# A nanobody against a phage tail assembly chaperone-like protein

The surface covered by this nanobody consists mainly of one face of a helix and a stretch near the end of the target chain, where nonpolar side chains lie among charged ones. The target is a phage tail assembly chaperone-like domain-containing protein from Moritella viscosa, possibly a single domain of it. All structures and binding outcomes here are computed predictions, and none comes from an assay.

Target sequence: MQENNTNSELGYLDAEMANETKWSTVRVIRDAKLKATDWLVIKYMGSGESLPDAWKQYRSTLRDIPQSGVEPDAIVWPLKPAIS

Starting nanobody: QVQLVESGGGLVQAGGSLRLSCAASGNLRFALGMGWYRQTPGSQRELVATIGLSYGRIAGNTNYVDSVKGRFTISGDNAKNTVYLQMSSLKPEDTAVYYCNLEFFDGLSLDLYDYWGQGTQVTVSS

Modelled complex:
């Protein structure tokens, strides 16, 4: 039983959202996180270097989140690498 | 507009403990999580710990960089919209300015934003 007036002041998922809507929100956020790394991919392509393994793993983890088998509100977003 | 206010830094001897606090205010509708970064002069800010959000509450998963695992604990208090970093077994290499971070997703622009506090100095003497 939910006693507290849970609001979304610090969150992006509403407890009352349908599961399909929660997953749609997760996918949009995942895509935004991937987009935020595109400049780094271009930077390394432009220099003729491979993207560092830490960033490859970060992007791979993001891509796999919808297939991870966890509930959308149990998702652990990967830590961004410290490499610029 | 989101505002973050850190507190709890200071001078402590190696092996000691400190607790940092970060109070968040403003429109937090699409806050994805909160975390702590640290920075020494001449270096980039480094991620220390993050805490996720679940059903609009600070009660989600936590992550730590390897260098602080077992020594630092991130936690939250939803009634106060506040995140804490409990630091134990402090080492001189933990000396840094610690910044609170809030990652925010803007559903209109589809962009991520980082909000930052002003920073709080932690100094660990040997």
């Amino acid at each position: 039983m939910q006693e507290n007036n849970t609001n979304s002041e610090l969150g992006y998922l509403d407890a009352e959202m349908a599961n399909e809507t929660k997953w749609s929100t997760v996918r949009v956020i995942r895509d935004a996180k991937l987009k935020a790394t595109d400049w780094l991919v271009i930077k390394y392509m432009g220099s003729g270097e491979s993207l560092p393994d830490a960033w490859k793993q970060y992007r791979s983890t993001l891509r796999d989140i919808p297939q991870s088998g966890v509930e959308p509100d149990a998702i652990v977003w990967p830590l961004k690498p410290a490499i610029s | 507009q989101v505002q973050l206010v850190e507190s709890g830094g200071g001078l402590v001897q190696a092996g000691g403990s400190l607790r940092l606090s970060c109070a968040a205010s403003g429109n937090l509708r699409f806050a994805l999580g909160m975390g702590w970064y640290r920075q020494t002069p001449g270096s980039q800010r480094e991620l220390v710990a993050t805490i996720g959000l679940s059903y609009g509450r600070i009660a989600g998963n936590t992550n730590y960089v390897d260098s602080v695992k077992g020594r630092f604990t991130i936690s939250g208090d939803n009634a106060k919209n506040t995140v804490y970093l409990q630091m134990s077994s402090l080492k001189p290499e933990d000396t840094a300015v610690y910044y609170c971070n809030l990652e925010f997703f803007d559903g209109l622009s589809l962009d991520l934003y980082d909000y930052w506090g002003q920073g709080t100095q932690v100094t660990v003497s040997s």

Numbering runs sequentially along each chain and follows no antibody scheme. Every replacement is in the binder, and each variant is compared with the working design, the best so far.

At the outset, the binder's CDR3 loop lies against the helix, with Phe105 and Leu112 packing on it and Glu103 and Asp111 forming salt bridges. Leu32 in CDR1, Tyr55 in CDR2, and framework residues Asn61 and Asn63 also meet the target.

## Leucine 112 to aspartate

In the prediction, the Asp112 mutant looks like a large step backward. Leu112 in CDR3 packs against the target's Ala32 and Lys33, whereas the variant has no reliable pose. Although a lysine is nearby, this spot probably favors hydrocarbon over a short, charged group that is costly to strip of water.

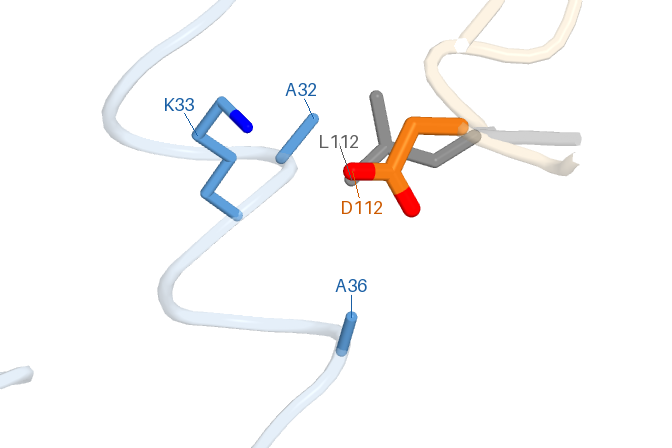
Leucine 112 to aspartate, laid onto the earlier pose near target Ala32, Lys33 and Ala36, with the old side chain gray, the new one orange and target residues blue. Dashes in these pictures mark polar contacts in a single prediction; the text counts only contacts that most of the models share.

## Arginine 57 to threonine, leucine 112 to proline

The computed binding verdict on Thr57 with Pro112 is much worse. Arg57 in CDR2 has no lasting target contact to lose, but Leu112 does, and the variant cannot be placed with confidence. Proline may distort CDR3 as well as shorten its reach, though the two effects of the pair are not separated.

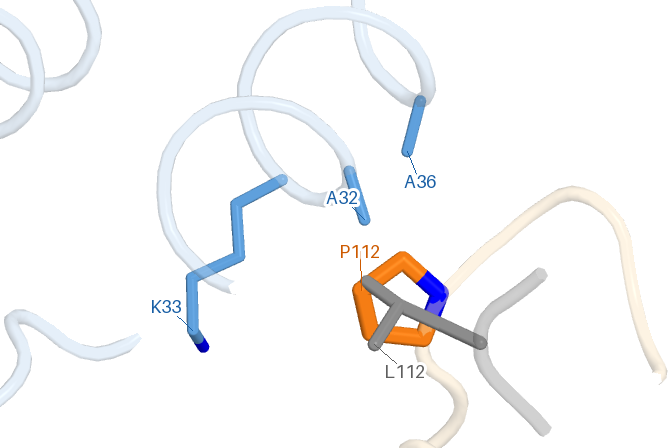
Leucine 112 to proline, with target Ala32, Lys33 and Ala36.

## Leucine 32 to aspartate, glutamate 103 to tyrosine

The model says Asp32 with Tyr103 greatly weakens the interface. The binder's Leu32 packs on target Tyr12 and Ile29, and its Glu103 pairs with target Lys33. The variant, which finds no dependable pose, puts charge at a nonpolar contact and removes it from a salt bridge. Either could be costly.

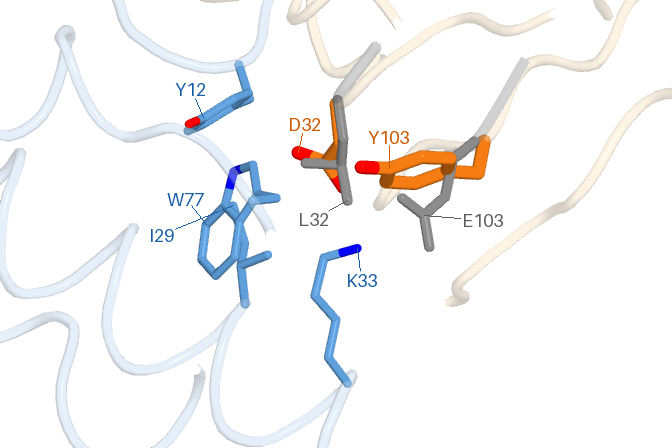
Leucine 32 to aspartate and glutamate 103 to tyrosine, laid onto the earlier pose near target Tyr12, Ile29, Lys33 and Trp77.

## Leucine 32 to tyrosine, tyrosine 55 to phenylalanine

The mutant with Tyr32 and Phe55 looks like a step backward in predicted binding. A bulkier ring replaces the leucine beside target Tyr12 and Ile29, while the binder's Tyr55, which packs on and hydrogen-bonds to target Asp73, loses its hydroxyl. The resulting pose is too uncertain to show which matters.

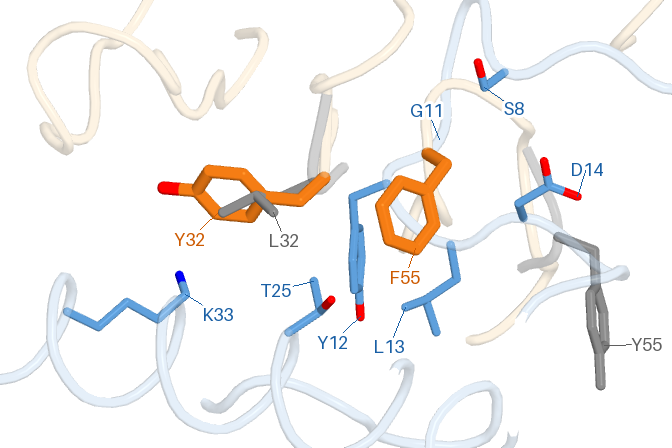
Leucine 32 to tyrosine and tyrosine 55 to phenylalanine, laid onto the earlier pose near target residues including Tyr12, Leu13, Thr25 and Lys33.

## Arginine 29 to threonine, leucine 53 to methionine, leucine 112 to tryptophan

For Thr29, Met53 and Trp112 together, the modelled verdict is much worse. The binder's Arg29 and Leu53 only graze the target around Tyr12, so Leu112 is the one firm contact altered. No trustworthy pose emerges. Tryptophan may be too large for that spot, but it is not tested alone.

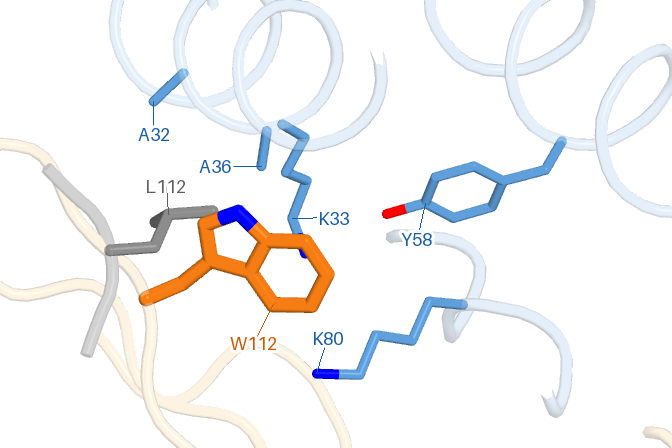
Leucine 112 to tryptophan, with target Ala32, Lys33, Ala36, Tyr58 and Lys80.

## Aspartate 111 to glutamate

The model says Glu111 strengthens the interface. Asp111 in CDR3 forms a salt bridge with target Lys35, yet the longer glutamate, with the same charge, holds no steady contact in this structure. The contacts therefore do not explain the gain. The variant becomes the working design.

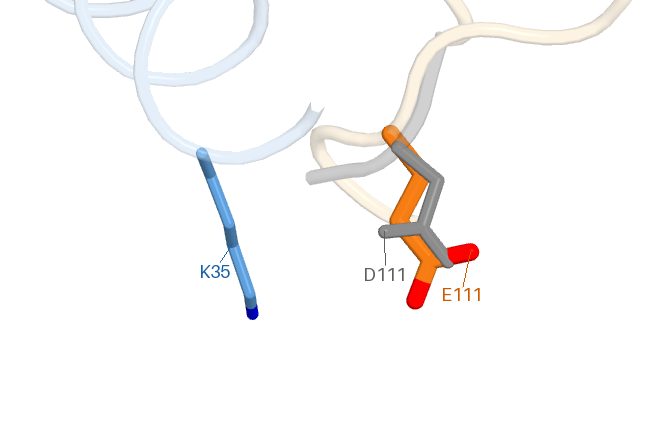
Aspartate 111 to glutamate, with target Lys35.

## Arginine 29 to tyrosine, serine 54 to asparagine

By prediction, the mutant with Tyr29 and Asn54 looks like an improvement. In the working design, Arg29 makes a backbone hydrogen bond with target Tyr12, while Tyr29 has no persistent contact. In CDR2, Ser54 bonds to the backbone of target Ile75, and Asn54 reaches that of Asp73 too, as suits an amide that can both donate and accept.

The binder also gives up packing on target Tyr12 and Leu13, and its Phe30 moves onto target Thr25 and Ile29. Either replacement could drive the gain, and both are carried forward.

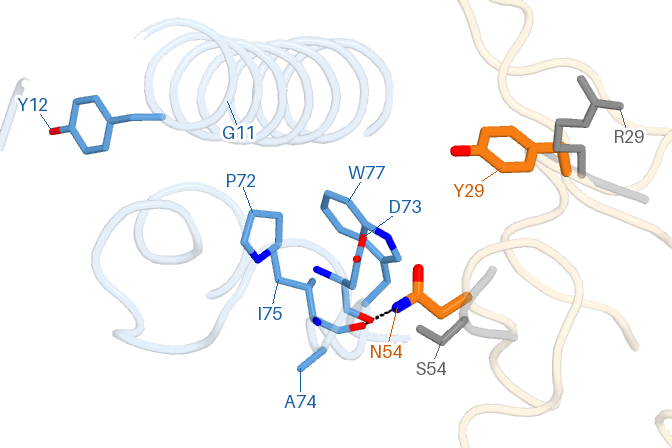
Serine 54 to asparagine and arginine 29 to tyrosine, with target residues including Tyr12, Asp73, Ile75 and Trp77.

## Leucine 53 to methionine, tyrosine 55 to phenylalanine, leucine 112 to isoleucine

The predicted binding verdict on Met53, Phe55 and Ile112 is improved. Met53, like the leucine before it, only brushes target Trp77. Where Tyr55 rests on target Asp73, Phe55 packs among target Lys22, Thr25, Val26 and Pro72, a setting that plausibly suits a ring without a hydroxyl. Ile112 keeps target Ala32 and Lys33 and adds Ala36.

Elsewhere, the binder's Leu32 gains packing on target Trp77, and Asn54 bonds to the backbone of target Pro72. All three replacements enter the working design, with the credit shared.

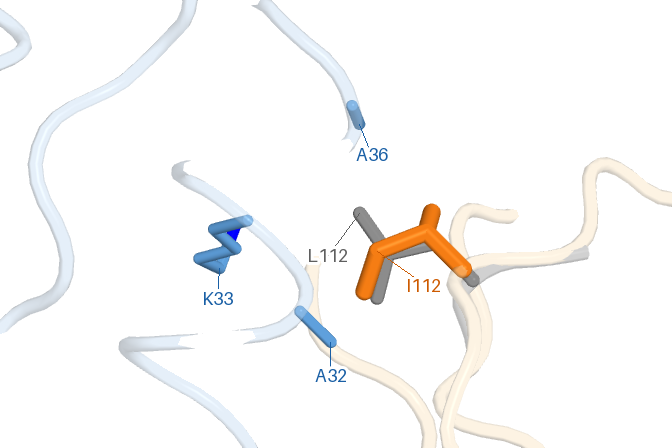
Leucine 112 to isoleucine, with target Ala32, Lys33 and Ala36.

## Phenylalanine 55 to isoleucine

The model says Ile55 weakens the interface. It loses the ring's packing and merely skims target Asp73, while neighboring Asn54 loses hydrogen bonds to target Pro72 and Trp77. New contacts elsewhere in CDR2 do not compensate. Nonpolar character alone seems insufficient here without the reach of the ring.

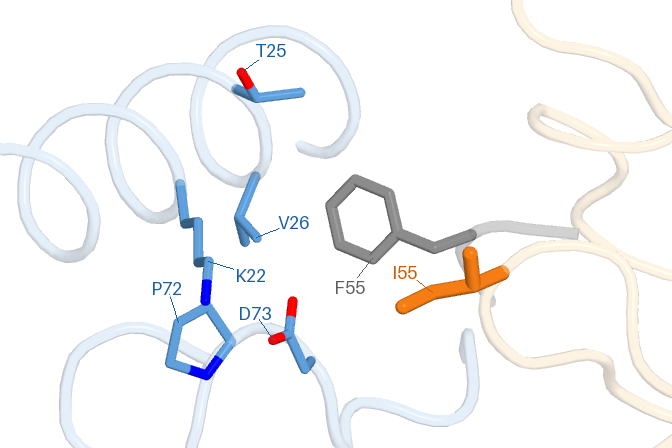
Phenylalanine 55 to isoleucine, with target Lys22, Thr25, Val26, Pro72 and Asp73.

## Threonine 50 to tryptophan, methionine 53 to valine, isoleucine 112 to tyrosine

As modelled, the mutant with Trp50, Val53 and Tyr112 looks like a large step backward. Trp50 packs on target Leu79, which threonine only grazes, but Val53 falls out of contact and Tyr112 loses target Ala32. Framework Leu47 also leaves target Ala82. The added bulk may unseat the binder, though no single replacement can be blamed.

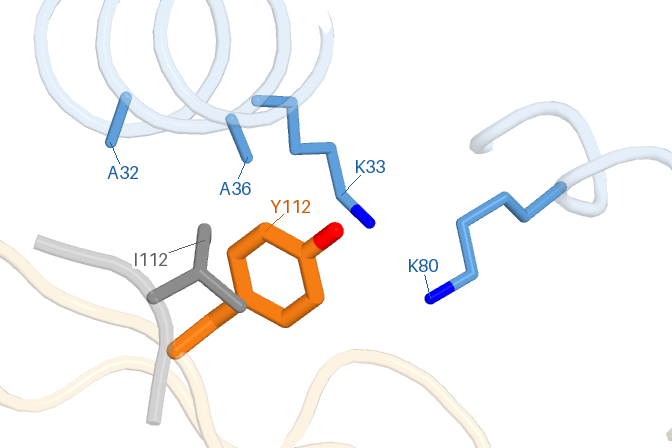
Isoleucine 112 to tyrosine, with target Ala32, Lys33, Ala36 and Lys80.

## Phenylalanine 105 to leucine

The computed verdict on Leu105 is much worse. Phe105 in CDR3 covers target Val28, Ile29 and Ala32, and leucine misses the alanine. Farther off, the binder's Leu32 loses target Lys33 and Trp77, and Leu47 loses target Ala82. The broad ring on this nonpolar patch may help set how the whole binder sits.

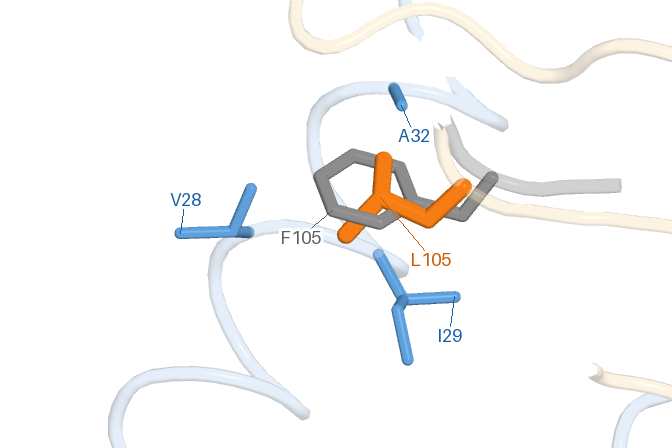
Phenylalanine 105 to leucine, with target Val28, Ile29 and Ala32.

## Phenylalanine 30 to tryptophan, isoleucine 51 to valine, phenylalanine 105 to leucine

The model says Trp30, Val51 and Leu105 together greatly weaken the interface. Trp30 extends the CDR1 contact from target Thr25 to Val28 and Ile29, while Val51 gives up a faint touch on target Leu79. Leu105 now reaches target Ala32, yet the same distant contacts disappear. Extra packing nearby does not appear to make up for Phe105.

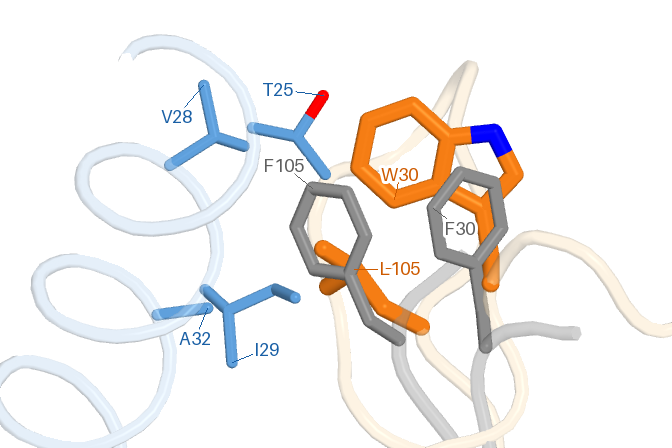
Phenylalanine 105 to leucine and phenylalanine 30 to tryptophan, with target Thr25, Val28, Ile29 and Ala32.

## Leucine 32 to phenylalanine, glutamate 111 to aspartate

The mutant with Phe32 and Asp111 looks like a large step backward in the prediction. Phe32 retains leucine's partners, target Ile29, Lys33 and Trp77. Glu111 does bridge to target Lys35 in the current working design, and the shorter aspartate loses that link. Asn54 also loses its bond to target Pro72. Crowding, lost reach or both may be responsible.

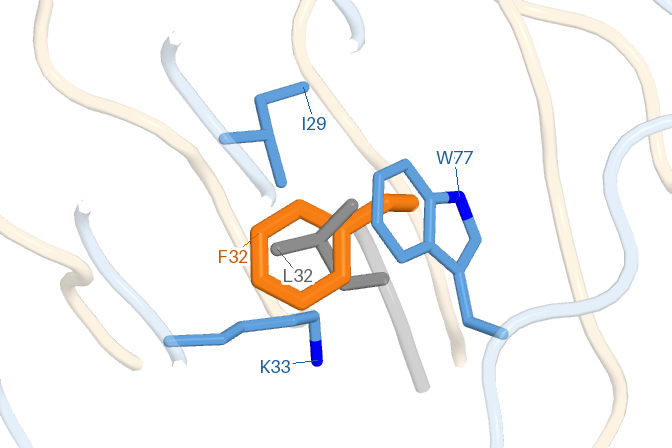
Leucine 32 to phenylalanine, with target Ile29, Lys33 and Trp77.

## Phenylalanine 30 to histidine, leucine 32 to isoleucine

For His30 with Ile32, the predicted binding verdict is worse. The smaller, more polar histidine scarcely meets target Thr25, on which Phe30 packs. Ile32 keeps leucine's partners, but Asn54 loses packing on target Ile75 and its bond to Pro72. Thinner packing or altered branching could each disturb the fit.

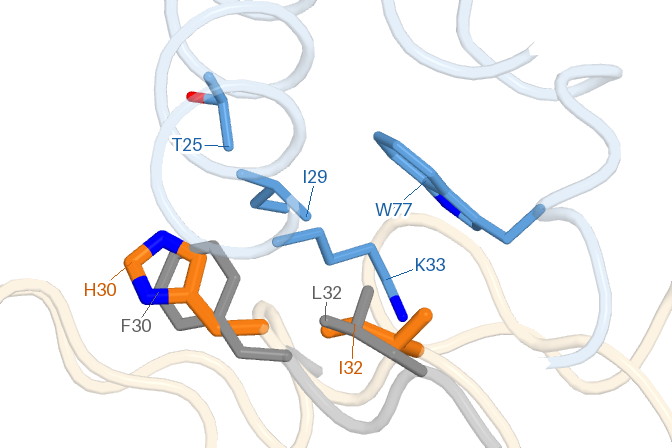
Leucine 32 to isoleucine and phenylalanine 30 to histidine, with target Thr25, Ile29, Lys33 and Trp77.

## Asparagine 54 to leucine, phenylalanine 105 to tyrosine

The model says Leu54 with Tyr105 greatly weakens the interface. Asn54 bonds to target Trp77 and the backbone of Pro72, Asp73 and Ile75. Leucine is similar in size but has no polar group, and only brushes them. Tyr105 keeps phenylalanine's partners, and the pose shifts. The missing amide is a likely cause, though the added hydroxyl may contribute.

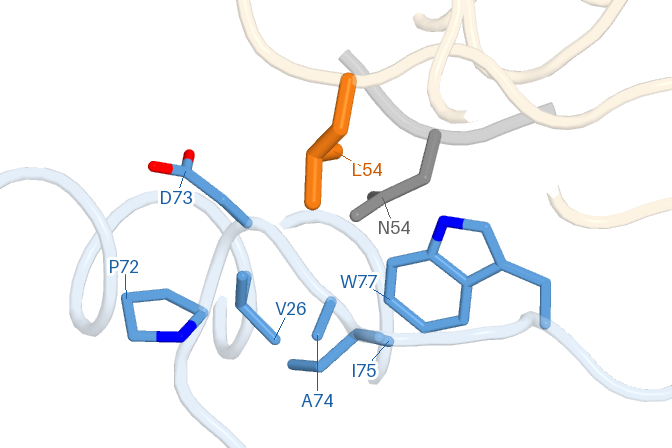
Asparagine 54 to leucine, with target residues including Pro72, Asp73, Ile75 and Trp77.

## Phenylalanine 105 to isoleucine

Computationally, the Ile105 mutant looks like a large step backward. It still touches target Val28, Ile29 and Ala32, but the binder's Leu32 and Leu47 lose contacts just as with Leu105. Meeting the same residues is apparently not enough, which suggests that the ring's size and flat shape matter.

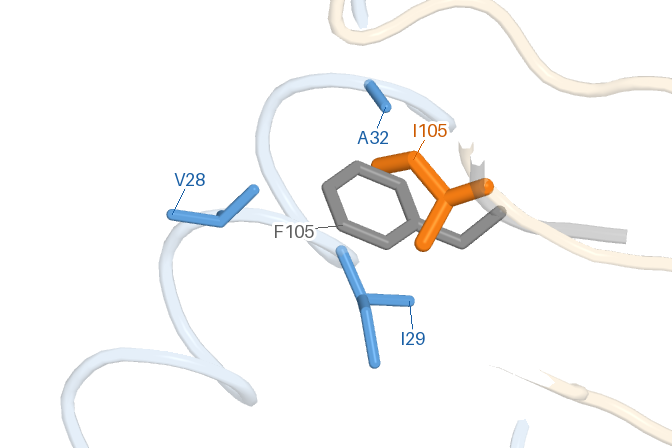
Phenylalanine 105 to isoleucine, with target Val28, Ile29 and Ala32.

## Tyrosine 29 to histidine, leucine 32 to tyrosine, asparagine 54 to tyrosine

The modelled verdict on His29, Tyr32 and Tyr54 is much worse. Tyr29 only grazes target Lys22, but Leu32 and Asn54 are closely engaged, and both meet target Trp77. The variant has no credible pose. Large rings at those positions may crowd the interface and displace the amide's hydrogen bonds.

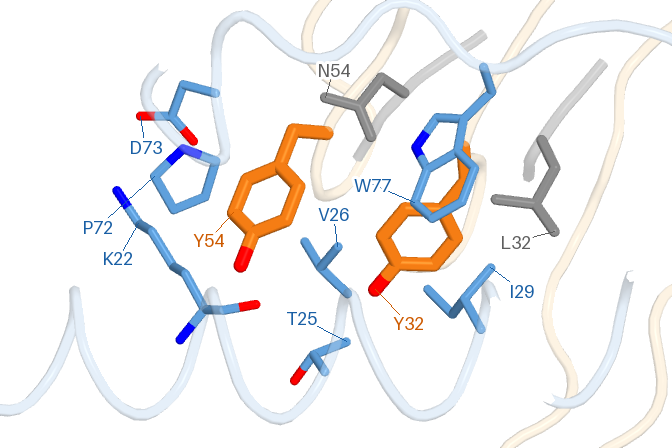
Asparagine 54 to tyrosine and leucine 32 to tyrosine, with target residues including Ile29, Pro72, Asp73 and Trp77.

## What this target wants from a binder

The best design carries Tyr29, Met53, Asn54, Phe55, Glu111 and Ile112. It is predicted to bind far better than the starting nanobody, with a confidently modelled interface.

Final nanobody: QVQLVESGGGLVQAGGSLRLSCAASGNLYFALGMGWYRQTPGSQRELVATIGMNFGRIAGNTNYVDSVKGRFTISGDNAKNTVYLQMSSLKPEDTAVYYCNLEFFDGLSLEIYDYWGQGTQVTVSS

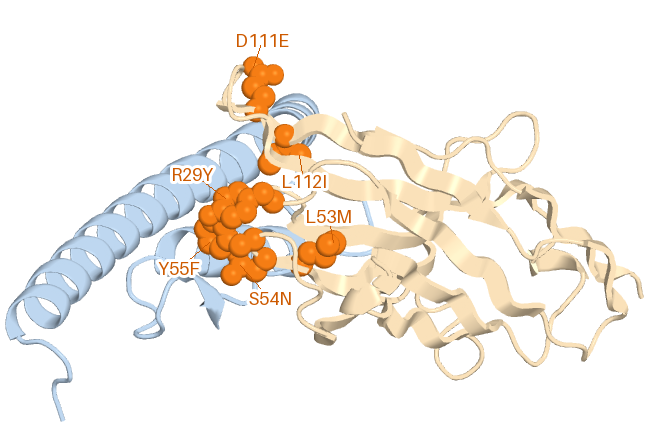
The final complex, with the target pale blue, the binder pale orange and side chains that differ from the start as orange spheres.

Along the target helix, the predictions favor phenylalanine at binder position 105 over Val28, Ile29 and Ala32, and at position 55 between the helix and Pro72. Single replacements support both. They also favor a medium aliphatic side chain at 112, and glutamates at 103 and 111 facing target Lys33 and Lys35. The case for Glu103, like that for the binder's Leu32 and Phe30, rests on contacts and combined replacements.

Along the target's terminal stretch, the predictions favor a small amide at binder position 54 to bond with exposed backbone. Framework Leu47, Asn61, Asn63 and Val65 continue the contact from target Val76 to Ala82, though none is varied.

The predictions argue against aliphatic substitutes for the rings at 55 and 105, and against aspartate at 112. Less directly, they disfavor proline at 112, charge at 32, loss of the amide at 54, and large rings at any of these three positions.